# Shaping a minibinder for an AP2/ERF domain-containing protein

The target is an AP2/ERF domain-containing protein, or possibly one domain of it: MARYYVNKNAQSNGDHEVHKYSCNWLPKIENRIYLGDFTNCRSAVNAAKKYYNKVNGCYFCSNECHTS

The starting minibinder has 94 residues: GELVVTYMIDGRPERVRLPADSSPREIVRAVRRAFRRIPRESSERDRVRVERLVGGVRRTYIFAENSTRAGSYDVTHDGEVIEYPATSLAAALQ

A model of the two together, with the target as the first chain:
Amino acid sequence: MARYYVNKNAQSNGDHEVHKYSCNWLPKIENRIYLGDFTNCRSAVNAAKKYYNKVNGCYFCSNECHTS
Amino acid sequence: GELVVTYMIDGRPERVRLPADSSPREIVRAVRRAFRRIPRESSERDRVRVERLVGGVRRTYIFAENSTRAGSYDVTHDGEVIEYPATSLAAALQ
């Protein structure tokens, strides 16, 4: 189980990135939405899609869900 | 050891390698260049990472632009935020 967040702000390509709490790339508290505790990033990405059309997993902390 | 500056473009890491003996001035120049390469409206523009291998110990520093002091950065190391004026970067990077 890990706490997951999604960035409120998009990258230039329109993606809102999903991070674990422990990620060095975790957005500032005011720029992230808590998604819940999940055992995998796929569940977190699915939760983030309730907020945004374009969602991606972080290259570092959620690489299984990263689409680059 | 080497010194590596990492920043993110559209979810992909970009890495710039610097000599291990780079001066603080050279490190800041590379960090500034990295920030300029990230689109201003991208969420990824909020930070650049510097990794340094010193005596076999990996040290990681997260730079964020300081909105009130041009040329200055807020530097996070081991989860602690260190205010960086330009003249004290060497101390922050030790």

Every structure and binding effect described here is a computed prediction rather than a measurement.

## The binder's first strands and their connecting loop

What happens when the binder takes the replacements P13→M/P39→T/E41→L? It is predicted to bind far worse than its parent, the best design so far. In the parent, P13 rests against the target's Y59 and F60, P39 meets target S12, and E41 only grazes target A10. The variant has no reliable placement, so its new contacts are unknown, but losing rigid prolines may loosen this face.

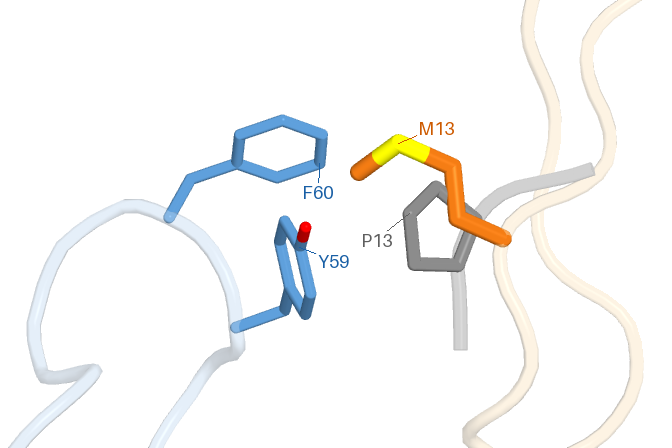
P13→M overlaid on the parent's pose near target Y59 and F60, with the old side chain gray, the new one orange and target residues blue. Here and below, any dashes link polar atoms that lie close in one sampled model; the description keeps to bonds found in a majority of the models.

How does P13→A/R49→K fare? Predicted binding is again far worse, with no dependable model of the complex. Alanine offers the target's aromatic rings less surface than proline, while lysine keeps the charge of R49 but lacks its flat end group, which may matter against target W25. Either change could be responsible.

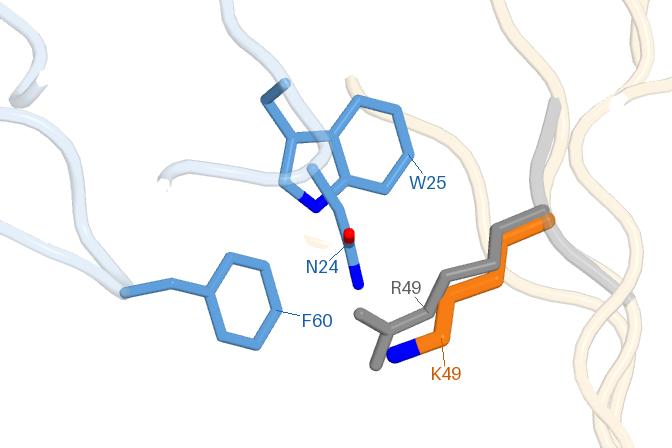
R49→K overlaid on the parent's pose, beside target N24, W25 and F60.

What about P13→T/E44→D/I62→M? This variant is also expected to bind far worse, and its position is uncertain. Threonine brings a hydroxyl to an aromatic contact, and aspartate shortens the side chain that hydrogen-bonds to target Q11. Binder I62, on the fourth strand, has no consistent target contact to lose.

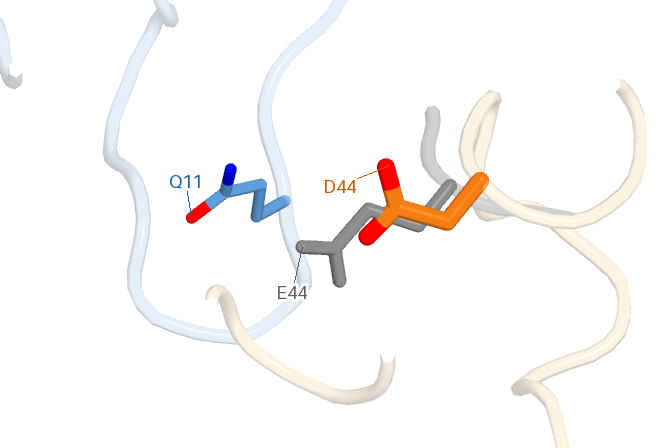
E44→D overlaid on the parent's pose, beside target Q11.

What does D10→I/G11→T do in the loop between the first two strands? It makes modelled binding far worse, leaving no clear docking arrangement. The parent's D10 hydrogen-bonds to the backbone of target N13, which an isoleucine side chain cannot do. G11 bonds through its own backbone to target Q11, and a branched threonine may resist the bend that glycine allows.

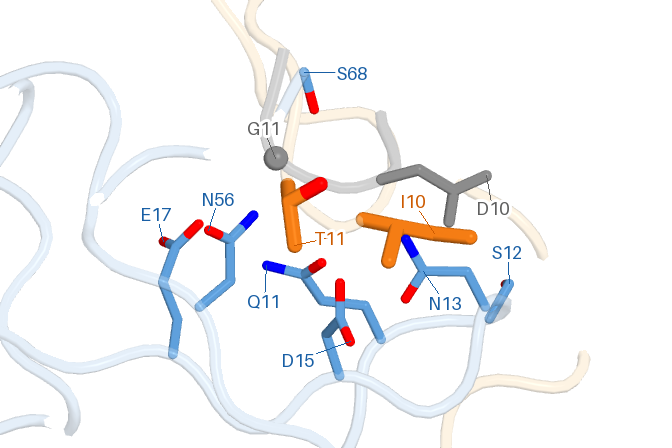
D10→I/G11→T on the parent's pose, with target residues including Q11, S12 and N13.

And G11→N/P13→M/R49→V? The prediction is far worse binding, without a trustworthy placement. This round alters the binder residues that meet target Q11, the Y59 and F60 pair, and W25 all at once. Valine may be too short to cover W25 from the third strand, though its share of the loss cannot be separated out.

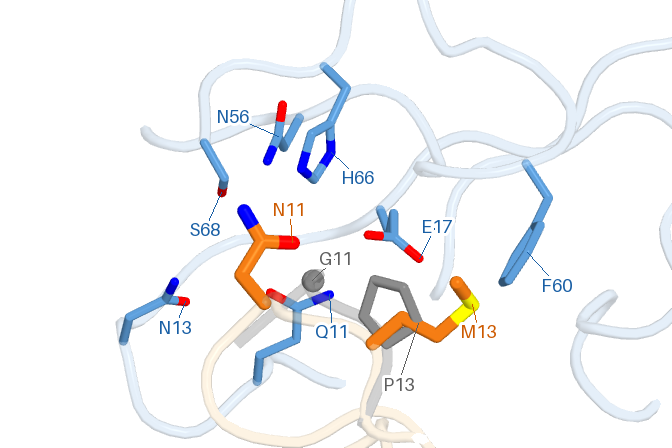
G11→N and P13→M on the parent's pose, with target residues including Q11, N13 and F60.

## The long loop around binder S43 and R47

Where does R15→A/S43→M/R47→Y lead? It leads to far worse predicted binding and an unresolved complex. Binder R15 only brushes target F60, but S43 hydrogen-bonds to the target backbone at N9, A10 and Q11. R47 does likewise at target N24 and L26 while lying against W25. Methionine lacks serine's hydroxyl, and tyrosine cannot reproduce arginine's spread of hydrogen-bond donors, so both anchors plausibly suffer.

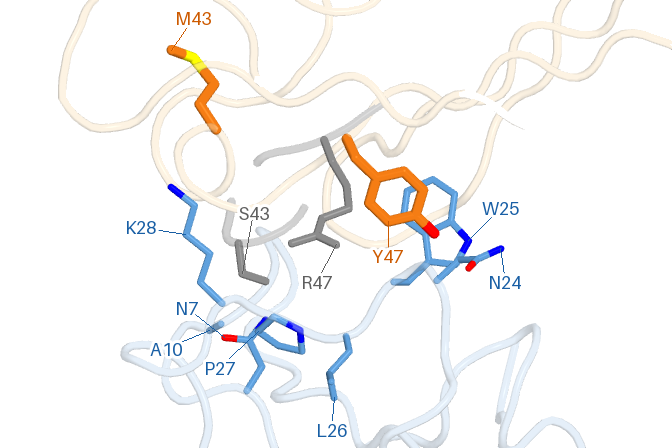
S43→M and R47→Y on the parent's pose, with target residues including A10, N24, W25 and L26.

What comes of P39→T/S43→Y? The design is computed to bind far worse, and no convincing arrangement emerges. Binder R47 is intact this time, but tyrosine is probably too bulky for serine's niche beside target N9 and A10. Replacing the proline that touches target S12 may add to the cost.

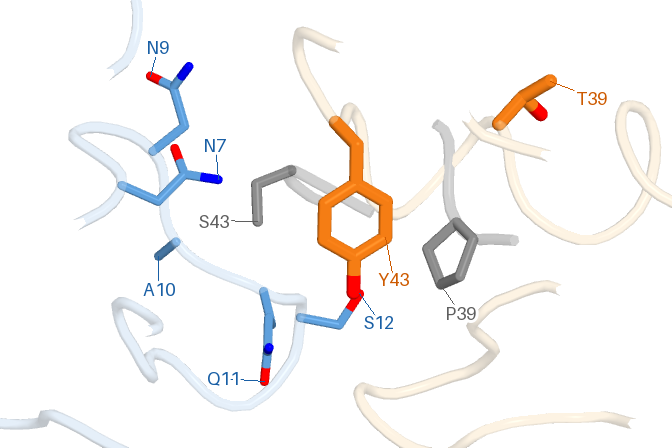
P39→T/S43→Y on the parent's pose, near target N7 and N9 through S12.

How does the binder respond to S43→P/E44→D/I62→V? It is predicted to bind worse, a smaller drop than in the earlier rounds, though its placement remains unreliable. Proline has neither serine's hydroxyl nor a backbone NH to offer the target loop around A10. The shorter acid may also alter the bond to target Q11, while position 62 has no stable contact in the parent.

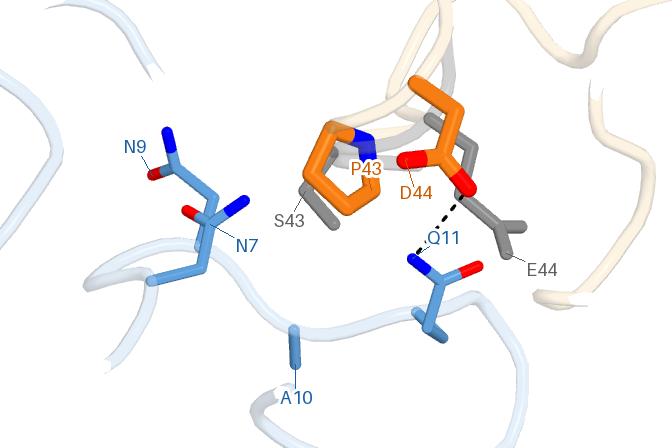
S43→P and E44→D, with target N7, N9, A10 and Q11.

What is the effect of G11→N/R47→D? Expected binding is far worse, with no settled position on the target, so the starting design is still the parent. Aspartate is short and negative, poorly suited to replacing arginine's bonds to the backbone of target N24 and L26. Asparagine could also disturb the binder loop beside target Q11.

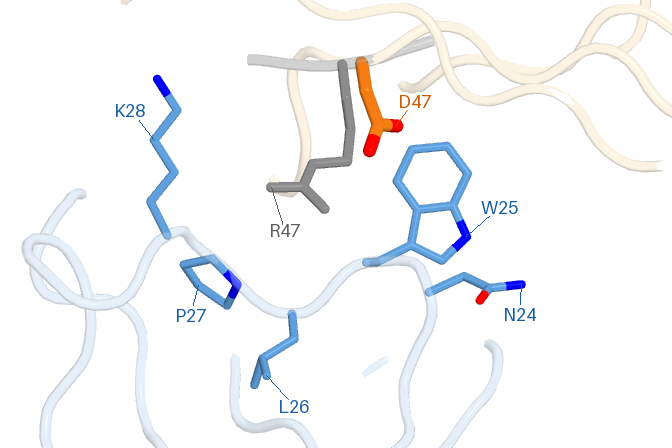
R47→D on the parent's pose, with target N24 through K28.

## Around target W25 and its neighbouring loops

What follows from E44→D/D46→P/R49→M? The variant is predicted to bind better and becomes the parent. The old E44 bonds to target Q11 but sits near the like charge of target E17. In a shifted pose, D44 lies against target P27, K28 and N31, hydrogen-bonding to N31 and the K28 backbone. Binder M49 touches target F60 as well as W25, a natural setting for a flexible, nonpolar side chain.

Binder P46 makes no lasting contact. Elsewhere, R45 engages target L26 and K28, D10 switches from target N13 to S12, and P39 leaves S12. Since E44→D also appears in two losing variants, its value may depend on its companions.

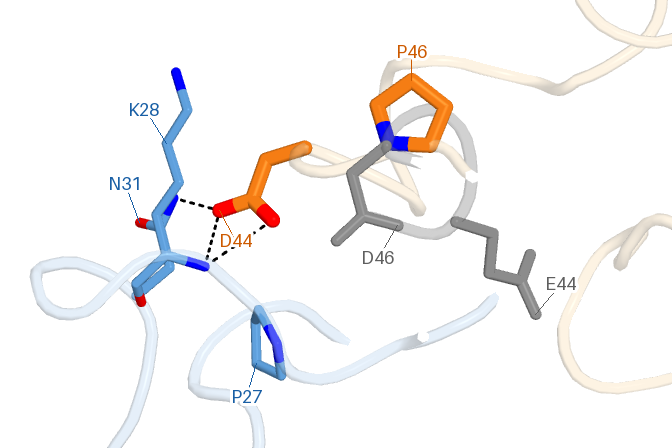
E44→D and D46→P near target P27, K28 and N31, with the old binder overlaid on the new pose.

How does M8→V/D44→E compare with this parent? Modelled binding is better, and both replacements carry forward. Valine keeps methionine's contacts with target W25 and F60 using a smaller, stiffer side chain. The restored E44 leans on W25, although it is again near target E17. Binder S42 and S43 gain backbone hydrogen bonds to target K28, and S43 bonds to target N9. These gains may outweigh the loss of binder R12's bond to target S68 and some of binder R45's contacts.

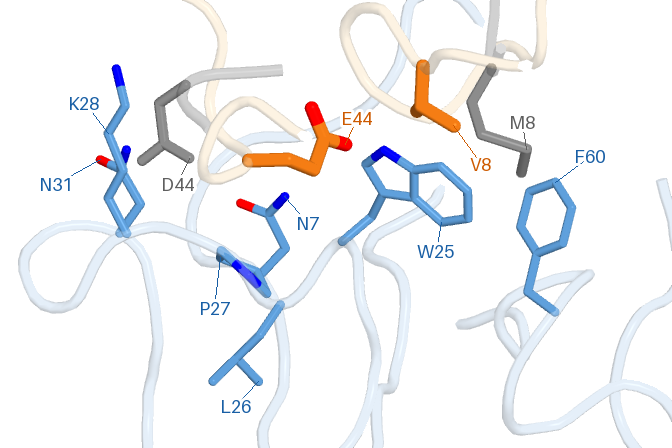
M8→V/D44→E, with target residues including W25, K28, N31 and F60.

What does R47→V/I62→T bring? It brings far worse predicted binding and no credible docked model. In the parent, R47 lies along target N24 and W25, with a backbone bond to W25, and I62 now touches N24 too. Both replacements are shorter, so they probably leave this patch poorly covered.

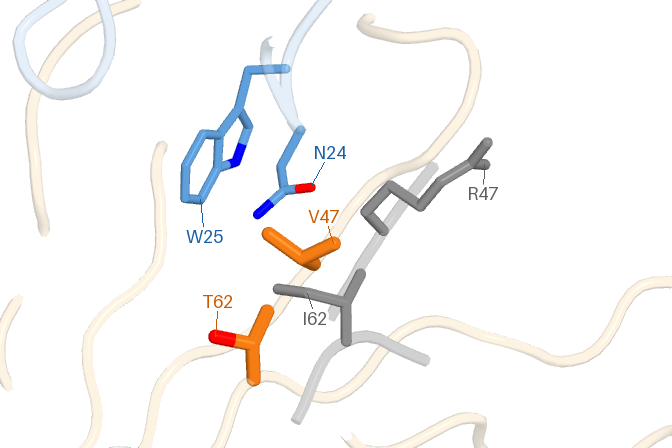
R47→V/I62→T, beside target N24 and W25.

Where does S43→E/R45→Q leave the design? It is expected to bind worse, so the parent stays. The parent's S43 bonds to target N9, K28 and N31, whereas E43 finds no regular partner as the binder moves. Position 45 trades target C23 and L26 for P27, K28 and N31. New hydrogen bonds from binder E44 and R47 apparently fail to make up for what is lost.

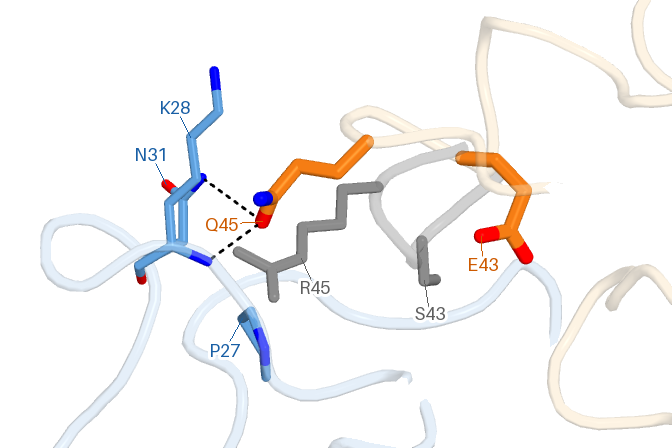
S43→E/R45→Q near target P27, K28 and N31, with the old binder overlaid on the new pose.

What happens with E44→D/P46→D? The computed binding is better, making this the new parent. The binder repositions, and D44 nestles against target Q11 and hydrogen-bonds to it, without glutamate's close approach to target E17. Position 46 scarcely reaches target K28 as either residue, so any effect there may come through loop shape. Binder T6 and D10 regain target W25 and N13 respectively, while V8 gives up target F60 and S42 loses its bond to K28.

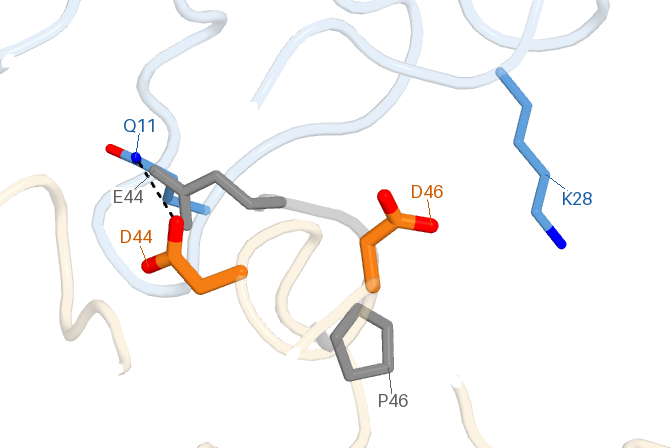
E44→D/P46→D near target Q11 and K28, with the old binder overlaid on the new pose.

How about V8→G/D44→S/D46→S? This design is predicted to bind far worse. Without a side chain, G8 hardly reaches target W25, and S44 bonds to the W25 backbone instead of target Q11. As the pose changes, binder T6 moves from W25 to target F60, and D10 from target N13 to S12. Thinner packing on W25 is a plausible cause, despite a new bond from binder R15 to target Y59.

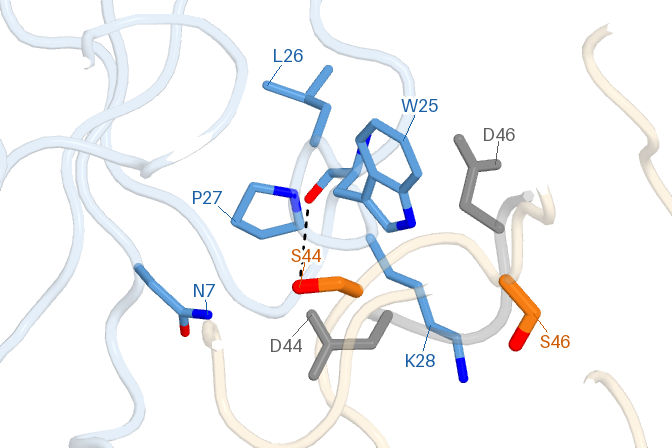
D44→S and D46→S near target N7 and W25 through K28, with the old binder overlaid on the new pose.

What does S42→T/R47→T do? Modelled binding is far worse, and the binder cannot be placed with confidence. Threonine adds a methyl group where S42 touches target Q11. At position 47, it is probably too short to cover target W25 while bonding to the backbone on either side.

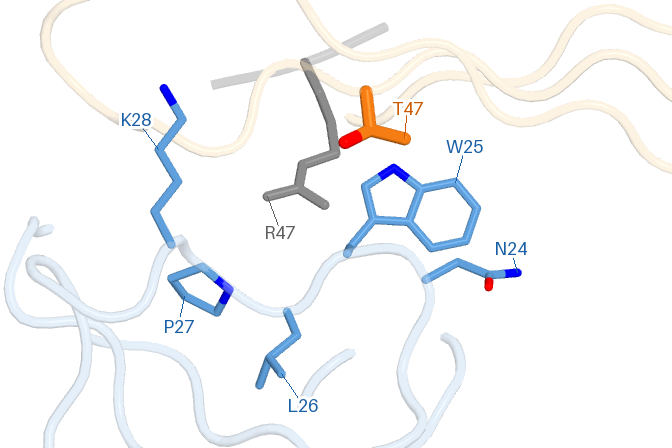
R47→T, with target N24 through K28.

## What the target wants from a binder

The best design overall comes from the E44→D/P46→D round. It differs from the start by M8→V/E44→D/R49→M and is predicted to bind far better.

Its sequence is: GELVVTYVIDGRPERVRLPADSSPREIVRAVRRAFRRIPRESSDRDRVMVERLVGGVRRTYIFAENSTRAGSYDVTHDGEVIEYPATSLAAALQ

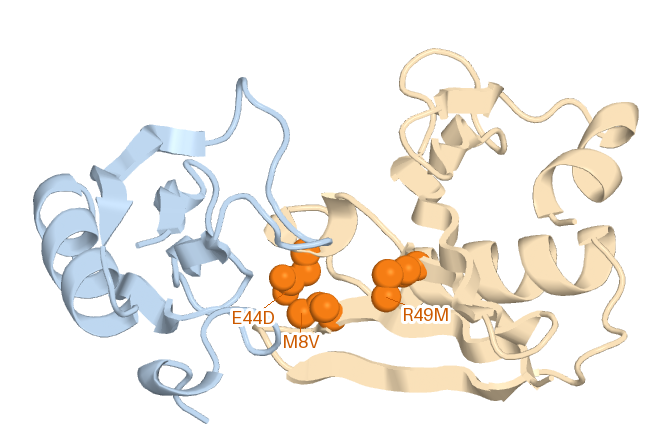
The whole final complex, with the target pale blue, the binder pale orange and side chains that differ from the start as orange spheres.

The predictions favor a binder that covers the target's aromatic side chains and hydrogen-bonds to its loop backbones. In the confidently modelled final interface, binder T6, V8, R47 and M49 surround target W25, suggesting a compact nonpolar residue at 8 and a longer one at 49. Arginine at 47 also reaches the backbone of target N24 and L26, and proline at 13 sits against target Y59 and F60.

Along the target loop from N9 to N13, the models favor short polar side chains: serine at binder position 43 for the backbone, aspartate at 10 for S12 and N13, and aspartate at 44 for Q11. Binder P39 and S42 add packing there. The choice at 44 appears to depend on context, since glutamate also features in an improved variant.

The predictions argue against replacing binder G11, P13, S43 or R47, or stripping away the packing around target W25. Every variant that changes one of those residues is expected to bind worse than its parent. Each round combines replacements, however, so these preferences are inferences from recurring patterns.